Engineer: The target is a DinB superfamily protein from Actinomycetota: MTWITPEPPNDGLAPDTGDIRLILQGYLDHYRLTLLRICAGLNAEQLALRPVAPSTLSLLGLVRHMTNVERTWFRIRAAGEDVAPLFTTTDEDFDDLDTASAQQAISDLPAEWARCDAAVKNLPLDHIVDVRGQEVSLASIYIHLIEEWARHAGHADLIRQSIDGVTGR

The starting minibinder is: MDEDEARDAAERLVAFVRKLAEDLDLDDSEEADLEIIADLLESSFDNGYGRNPTSYVEWYLRVFGFDEDQIESLFERFAESR

Folding the sequences together gives this model.
């Protein structure tokens, strides 16, 4: 049978009160799940569609893009891990689509979440790294990721609507 | 369900998932996937996301390619292990 993207559970409110680290993680997790919810029910060919001309954005491209963004910021930059980024040239995550690998891309994303969370688990929020000559704290990396996830969730909403009219995910 | 009860249920489910990864004669890929799922569940309830841990386990299993028969079998084993 044709593979389709699995439906994530309905969760409650994402943010919690209390410790700021838990609040940041909660918002991050909320948006992480939001992209996969927007993808849910679509097959590999639908995930690769670029339905909002002249944009080349696709849901599959956004999944690949955010997997690399998470690896880059949490594992490479924040934690200093000696791992390669997934994509190295401009727009490679959106241009090199292979529908045969869509299921793997969908599972690679949460696998990367686990690695990213583990990589920064023991770093305090005021941990400082150098990013292209600028000091950047882990706290600001969480905020940057939440911003980027939210922005791309907005892109994903319009892409999903353009594919099959589904909204409100 | 109160927050303490939900946390206790989620902890038991995470421990069960890790036991499956250790005790079953799975291929290396399936074992690695179960370890990742357990890590994700553990992170989720520590961050207050653990309101329905069974649903998250089922979803992650589907995401990682376990079919409905495998998922059903795993939860039957969980019920028996109590």
């Amino acid at each position: 049978m044709t593979w389709i993207t699995p439906e994530p559970p309905n969760d409650g409110l994402a943010p919690d009160t209390g410790d700021i680290r838990l609040i940041l993680q909660g918002y991050l997790d909320h948006y992480r799940l939001t992209l996969l919810r927007i993808c849910a029910g679509l097959n590999a060919e639908q995930l690769a569609l670029r339905p909002v001309a002249p944009s080349t954005l696709s849901l599959l491209g956004l999944v690949r893009h955010m997997t690399n963004v998470e690896r880059t910021w949490f594992r490479i930059r924040a934690a200093g891990e000696d791992v390669a980024p997934l994509f190295t040239t401009t727009d490679e995550d959106f241009d090199d689509l292979d529908t045969a690998s869509a299921q793997q891309a969908i599972s690679d994303l949460p696998a990367e979440w686990a690695r990213c969370d583990a990589a920064v688990k023991n770093l305090p929020l005021d941990h400082i790294v150098d990013v292209r000559g600028q000091e950047v704290s882990l706290a600001s990396i969480y905020i940057h990721l939440i911003e980027e996830w939210a922005r791309h969730a907005g892109h994903a909403d319009l892409i999903r609507q353009s594919i099959d009219g589904v909204t409100g995910r | 369900m109160d927050e303490d009860e939900a946390r206790d249920a989620a902890e038991r489910l995470v421990a069960f998932v890790r036991k499956l990864a250790e005790d079953l004669d799975l291929d290396d890929s399936e074992e690695a996937d179960l370890e990742i799922i357990a890590d994700l569940l553990e992170s989720s309830f520590d961050n207050g996301y653990g309101r329905n841990p069974t649903s998250y386990v089922e979803w992650y299993l589907r995401v990682f390619g376990f079919d409905e028969d495998q998922i059903e079998s795993l939860f039957e084993r969980f019920a028996e292990s109590r």

Analyst: Every structure here is computed, as is the score behind each outcome, and nothing is measured.

Engineer: What does N47->T + Y56->N do to the binder?

Analyst: It underperforms the starting design in silico. On helix 2, N47 rests against the target's L22 and Q25, whereas threonine meets Q25 and G26. On helix 3, Y56 covers target P9, D11 and L33, but asparagine only grazes P9. Losing that broad aromatic surface is a likely cost, though the substitutions are not separated. The starting design remains the parent.

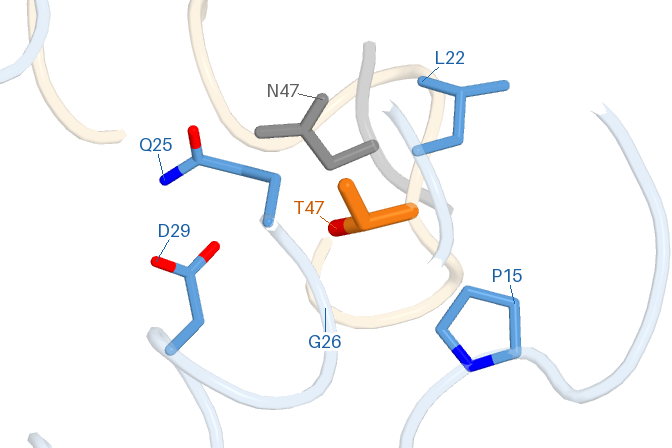
N47->T near target L22, Q25 and G26, with the old side chain gray, the new one orange and target residues blue. Dashes in these pictures mark polar contacts in a single prediction; some don't hold up in repeat predictions, and the text doesn't count them.

Engineer: What about Y49->R + W59->F?

Analyst: The pair is predicted to boost binding and becomes the parent. In the loop after helix 2, Y49 lies against target D29 and L33 and hydrogen-bonds to the H30 backbone. Arginine instead bonds to the G26 backbone and lies along D29 and H30, where its charge may suit the aspartate. On helix 3, F59 gives up tryptophan's contact with target L33 and its hydrogen bond to the P6 backbone, yet still covers P6 through P9 and L36. Either substitution could supply the gain.

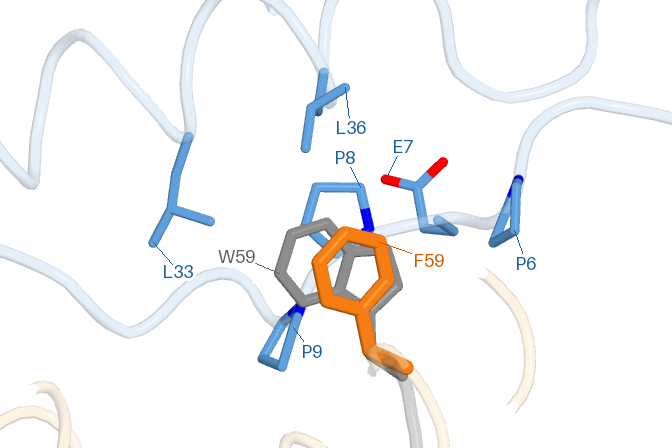
W59->F beside target P6, E7, P8, P9, L33 and L36.

Engineer: And V57->L + R82->Q, on helix 3 and at the C-terminus?

Analyst: This design is superior by the score, so both carry forward. Neither position makes lasting contact with the target before or after, and the interface contacts don't explain the improvement.

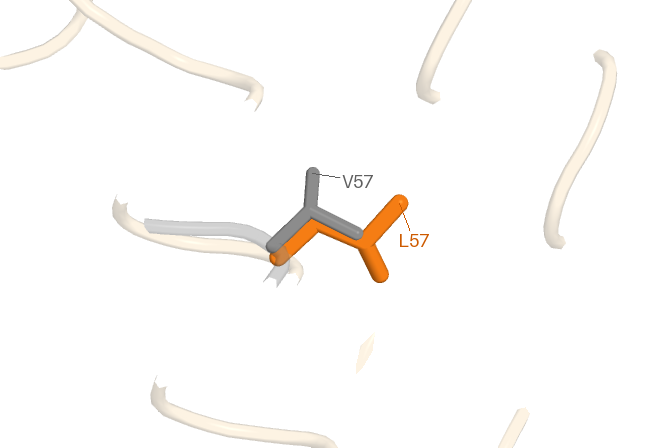
V57->L, with no target residue near enough to be drawn.

Engineer: How does Y56->K + V63->H fare?

Analyst: It is expected to reduce affinity sharply, and the parent stays. In the parent, Y56 lies over target P9 and L33 and hydrogen-bonds to D11, while V63, further along helix 3, nestles against P6, I106 and S107. The variant has no reliably predicted placement, so its contacts are unknown. Putting a charged and a polar side chain on these largely nonpolar patches plausibly causes the loss.

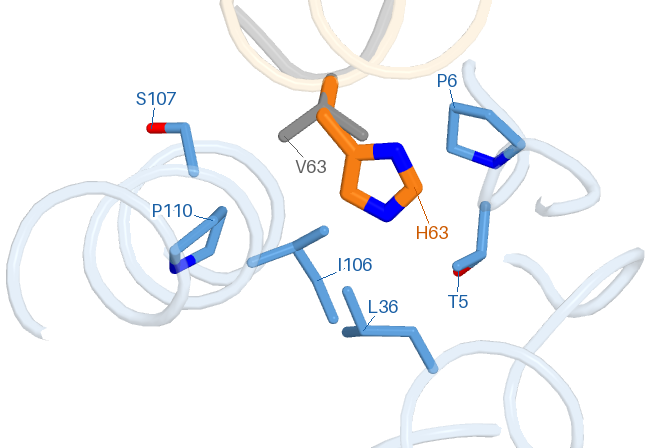
V63->H near target P6, I106, S107 and P110.

Engineer: What happens with R51->K + F59->A + F64->I?

Analyst: That trial is far inferior by the score and is dropped. Alanine merely brushes target P6 and E7, where F59 spans P6 through P9 and L36. At the end of helix 3, isoleucine loses F64's hold on target S107, P110 and A111, and the binder settles in a different position. Loop residue 51 stays peripheral, near target D11, so removing the rings is the likelier cause.

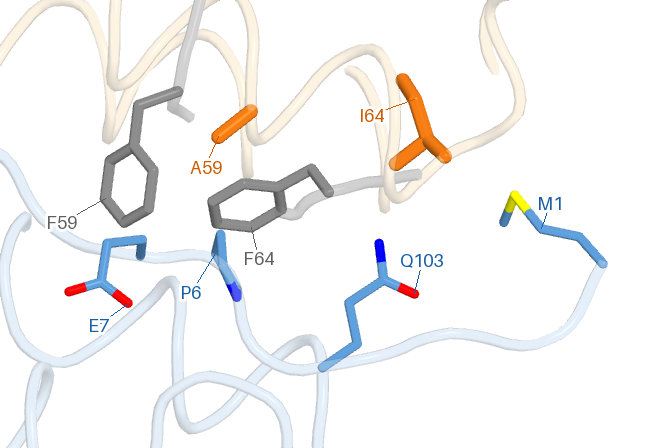
F59->A + F64->I, with the old binder overlaid on the new pose, near target M1, P6, E7 and Q103.

Engineer: What comes of Y56->I + F59->L?

Analyst: Predicted binding diminishes greatly, so neither is kept. I56 only skims target P9, without the tyrosine's contacts to D11 and L33. L59 retains target P8 and P9 but loses P6, E7 and L36, and the binder's L40 parts from target W113. Hydrophobicity alone seems insufficient here. Flat aromatic rings stack well on prolines, and they reach further than these branched side chains.

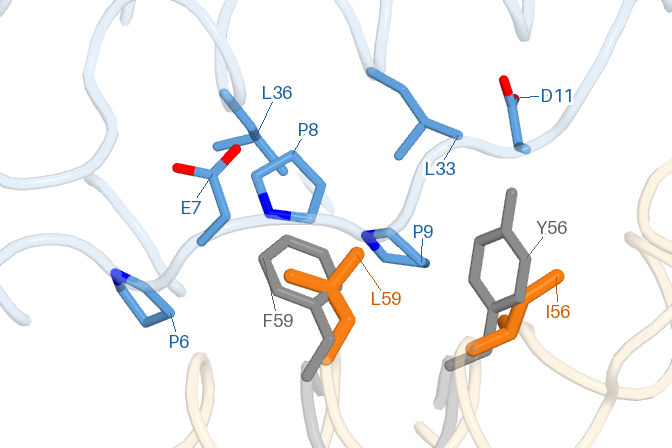
Y56->I + F59->L beside target P6 through P9, D11, L33 and L36.

Engineer: Where does N47->Y + S55->A + G65->N land?

Analyst: It is about level with the parent by the score and is not adopted. Y47 trades the parent's hydrogen bond to target D29 for contact with L22 and Q25. A55, on helix 3, meets target P9 as serine does. In the loop after that helix, N65 adds faint contacts with target W3 and S107 to the one with Q103. The binder's R49 leaves target D29 and forms a salt bridge with D16. These exchanges may simply balance.

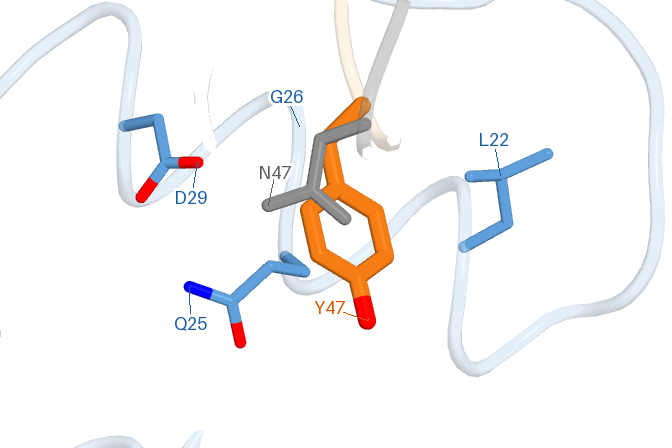
N47->Y near target L22, Q25, G26 and D29.

Engineer: And N47->Y + R51->K + S55->A?

Analyst: Expected affinity is essentially unchanged, and the parent stands. Y47 again swaps target D29 for L22 and Q25, and A55 stays on P9. K51 gives up arginine's marginal contact with target D11, and the binder's L40 loses target W113. Neither of those contacts appears essential.

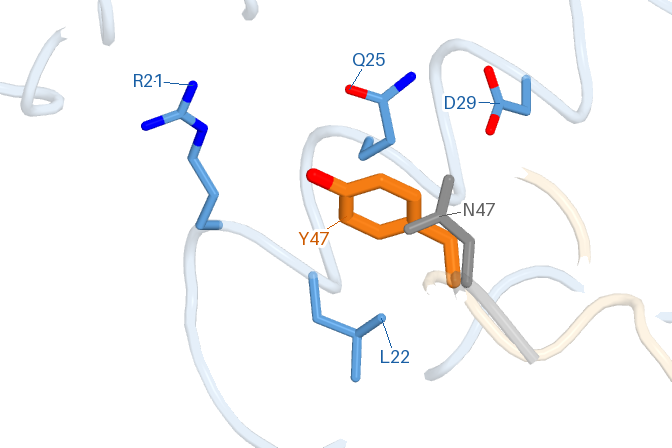
N47->Y near target R21, L22, Q25 and D29.

Engineer: What does L40->V + F59->W + Y60->R give?

Analyst: It underperforms badly in silico and is set aside. No dependable bound arrangement emerges. In the parent, L40 on helix 2 sits against target P110, W113 and A114, and Y60 on helix 3 lightly borders L33, P110 and W113. The starting design accommodates W59, so I suspect the shorter valine or the arginine's charge beside that nonpolar surface.

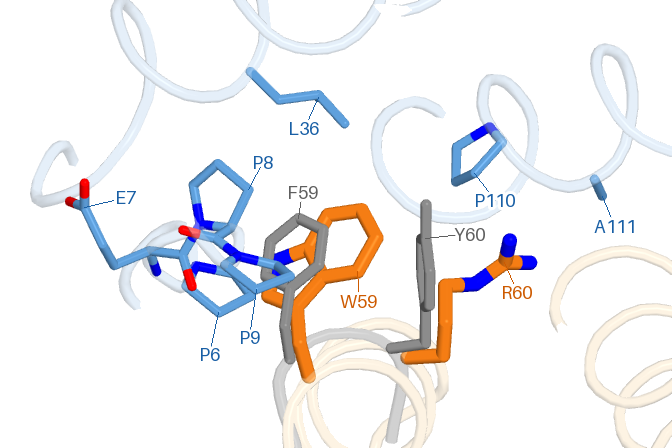
F59->W + Y60->R near target P6 through P9, L36, P110 and A111.

Engineer: How about N47->Y + R51->K + G65->N?

Analyst: It performs much like the parent in silico and is not carried forward. Y47 makes the same trade as before, and K51 lets go of target D11. N65 now hydrogen-bonds to target Q103, which glycine hardly reaches, and the binder's V63 gains target P110. An added hydrogen bond need not pay, perhaps because water serves polar groups at the rim equally well.

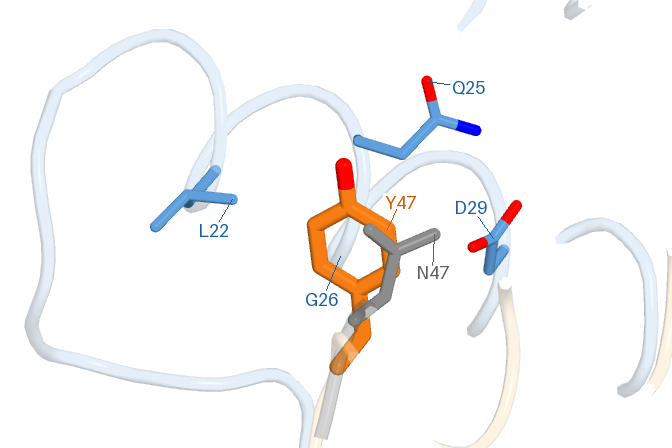
N47->Y beside target L22, Q25, G26 and D29.

Engineer: What about just R51->K + S55->A?

Analyst: No appreciable change in binding is predicted, and the parent holds. Lysine grazes target D11 as arginine does, alanine keeps P9, and the binder's L40 slips off target W113. The serine hydroxyl at 55 looks dispensable.

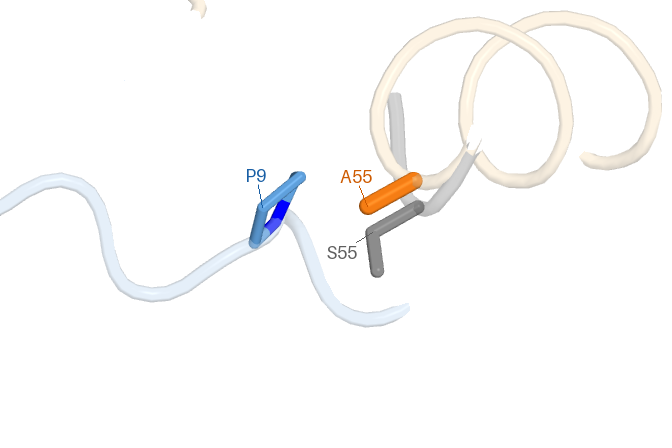
S55->A next to target P9.

Engineer: What follows from L40->M + V63->E?

Analyst: The pair is inferior by the score and is discarded. M40 keeps target P110 but exchanges W113 and A114 for A111. E63 retains valine's target neighbors, P6, I106 and S107, which puts a charge in a mostly nonpolar spot and may be costly. The binder's I36 loses target A111, and F64 loses both P110 and A111. New contacts from binder S43 to target A114, and from N47 to D117, apparently do not compensate.

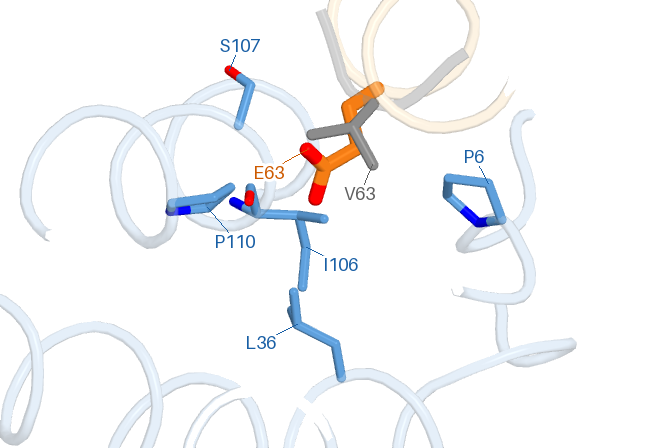
V63->E among target P6, L36, I106, S107 and P110.

Engineer: And R49->I + F64->V?

Analyst: A large reduction in affinity is expected, so the parent is retained. R49 runs along target D11, D29 and H30 and hydrogen-bonds to the G26 backbone. Isoleucine contacts L13 and D29, and its side chain cannot make that bond. V64 just reaches target S107, abandoning P110 and A111. As with I64, a smaller branched residue fails to cover the phenylalanine's site, although the blame may be shared.

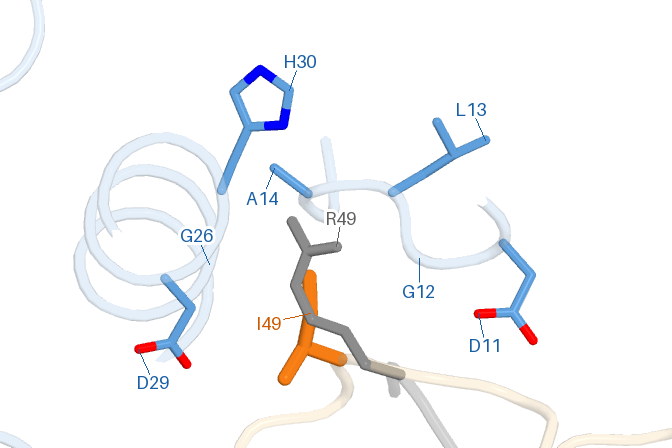
R49->I near target D11, L13, G26, D29 and H30.

Engineer: How does S43->A + Y60->S + R62->N compare?

Analyst: It is predicted to diminish binding severely and is not kept. Position 43 on helix 2 still skims target D117, and 62 on helix 3 still meets P6. S60 loses tyrosine's light contacts with target L33, P110 and W113. Elsewhere, binder L40 loses target W113, S55 loses P9 and F64 loses P110. Y60 may brace its neighbors, which would also fit the Y60->R trial, but it is never changed alone.

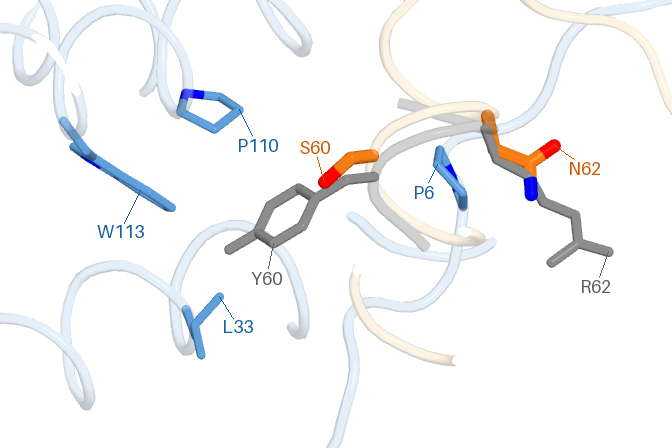
Y60->S + R62->N near target P6, L33, P110 and W113.

Engineer: What is the effect of L40->Q + S55->T?

Analyst: This variant underperforms in silico, leaving the parent in place. Q40 keeps target W113 and A114 and adds a hydrogen bond to the A114 backbone, but both it and the binder's F64 lose target P110. T55 still meets target P9. I infer that nonpolar coverage of P110 is worth more than the new bond.

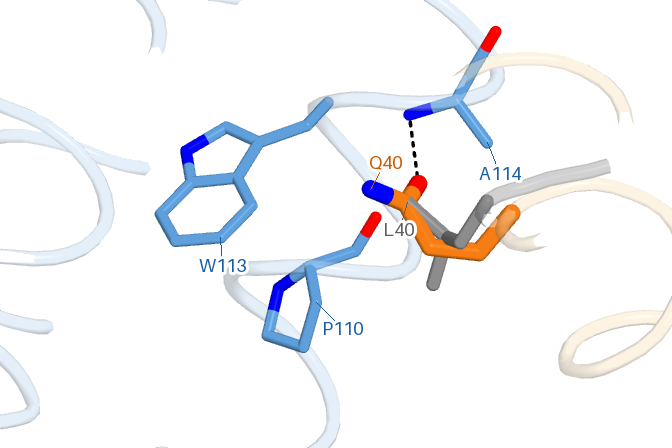
L40->Q beside target P110, W113 and A114.

Engineer: What about S44->R + N47->Y + L74->I?

Analyst: It is expected to enhance affinity and becomes the parent. On helix 2, S44 has no stable target partner, whereas arginine reaches D11 and forms a salt bridge. Y47 again exchanges the bond to target D29 for L22 and Q25. Position 74 on helix 4 stays out of contact. Since the other combinations containing N47->Y are neutral, the salt bridge is the most plausible source of the gain, though no variant isolates it.

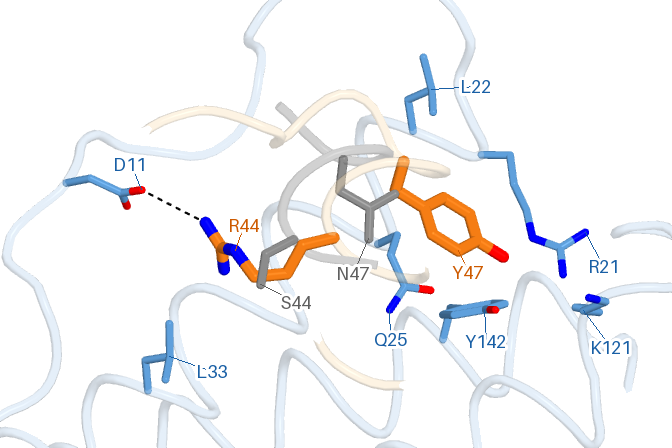
S44->R + N47->Y with target D11, L22, Q25 and nearby residues.

Engineer: And E35->R + S55->A + G65->N?

Analyst: By the score it roughly ties the new parent, which stays. Position 35 on helix 2 does not engage the target with either charge. A55 keeps target P9, and N65 brushes W3 and Q103. The binder's V63 gains target P110, while R49 moves its salt bridge from target D29 to D11, suggesting that either aspartate can serve.

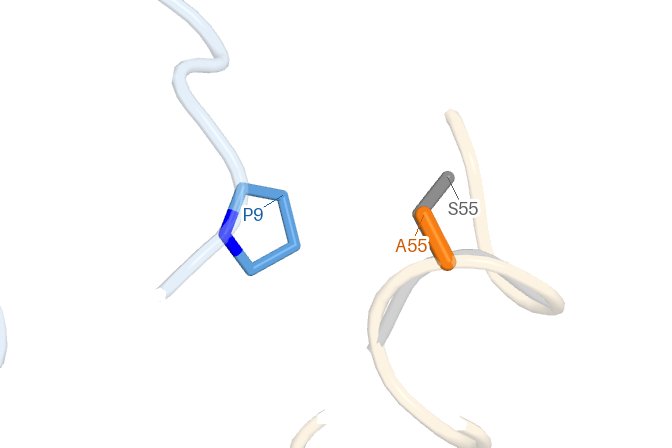
S55->A against target P9.

Engineer: Which design is best overall?

Analyst: The one carrying S44->R, N47->Y, Y49->R, V57->L, W59->F, L74->I and R82->Q. It is far superior to the start by the score, and its interface is predicted with confidence.

Its sequence is: MDEDEARDAAERLVAFVRKLAEDLDLDDSEEADLEIIADLLESRFDYGRGRNPTSYLEFYLRVFGFDEDQIESIFERFAESQ

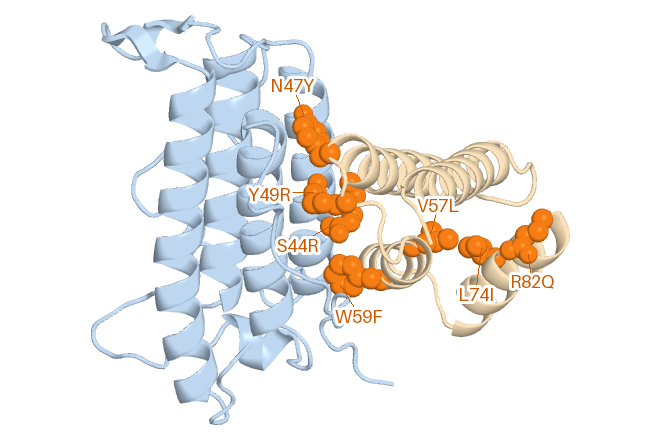
The final complex, with the target pale blue, the binder pale orange and side chains that differ from the start as orange spheres.

Engineer: So what does this target want from a binder?

Analyst: The predictions favor aromatic coverage of its proline-rich loop, with binder Y56 over target P9, D11 and L33, and F59 across P6 through P9 and L36. They also favor nonpolar side chains on the helix running from target I106 to A114: binder I36, L40, V63 and F64, with Y60 alongside at P110.

At the edge, they favor arginines at binder 44 and 49, paired with target D11 and D29. Binder 47 accepts asparagine or tyrosine, 55 takes serine or alanine, and 35, 51 and 65 tolerate the changes tried.

These lessons come from combined substitutions, but the predictions consistently disfavor designs that replace the rings at 56, 59, 60 or 64 with nonaromatic residues, replace the leucine at 40, or put a polar or charged side chain at 63.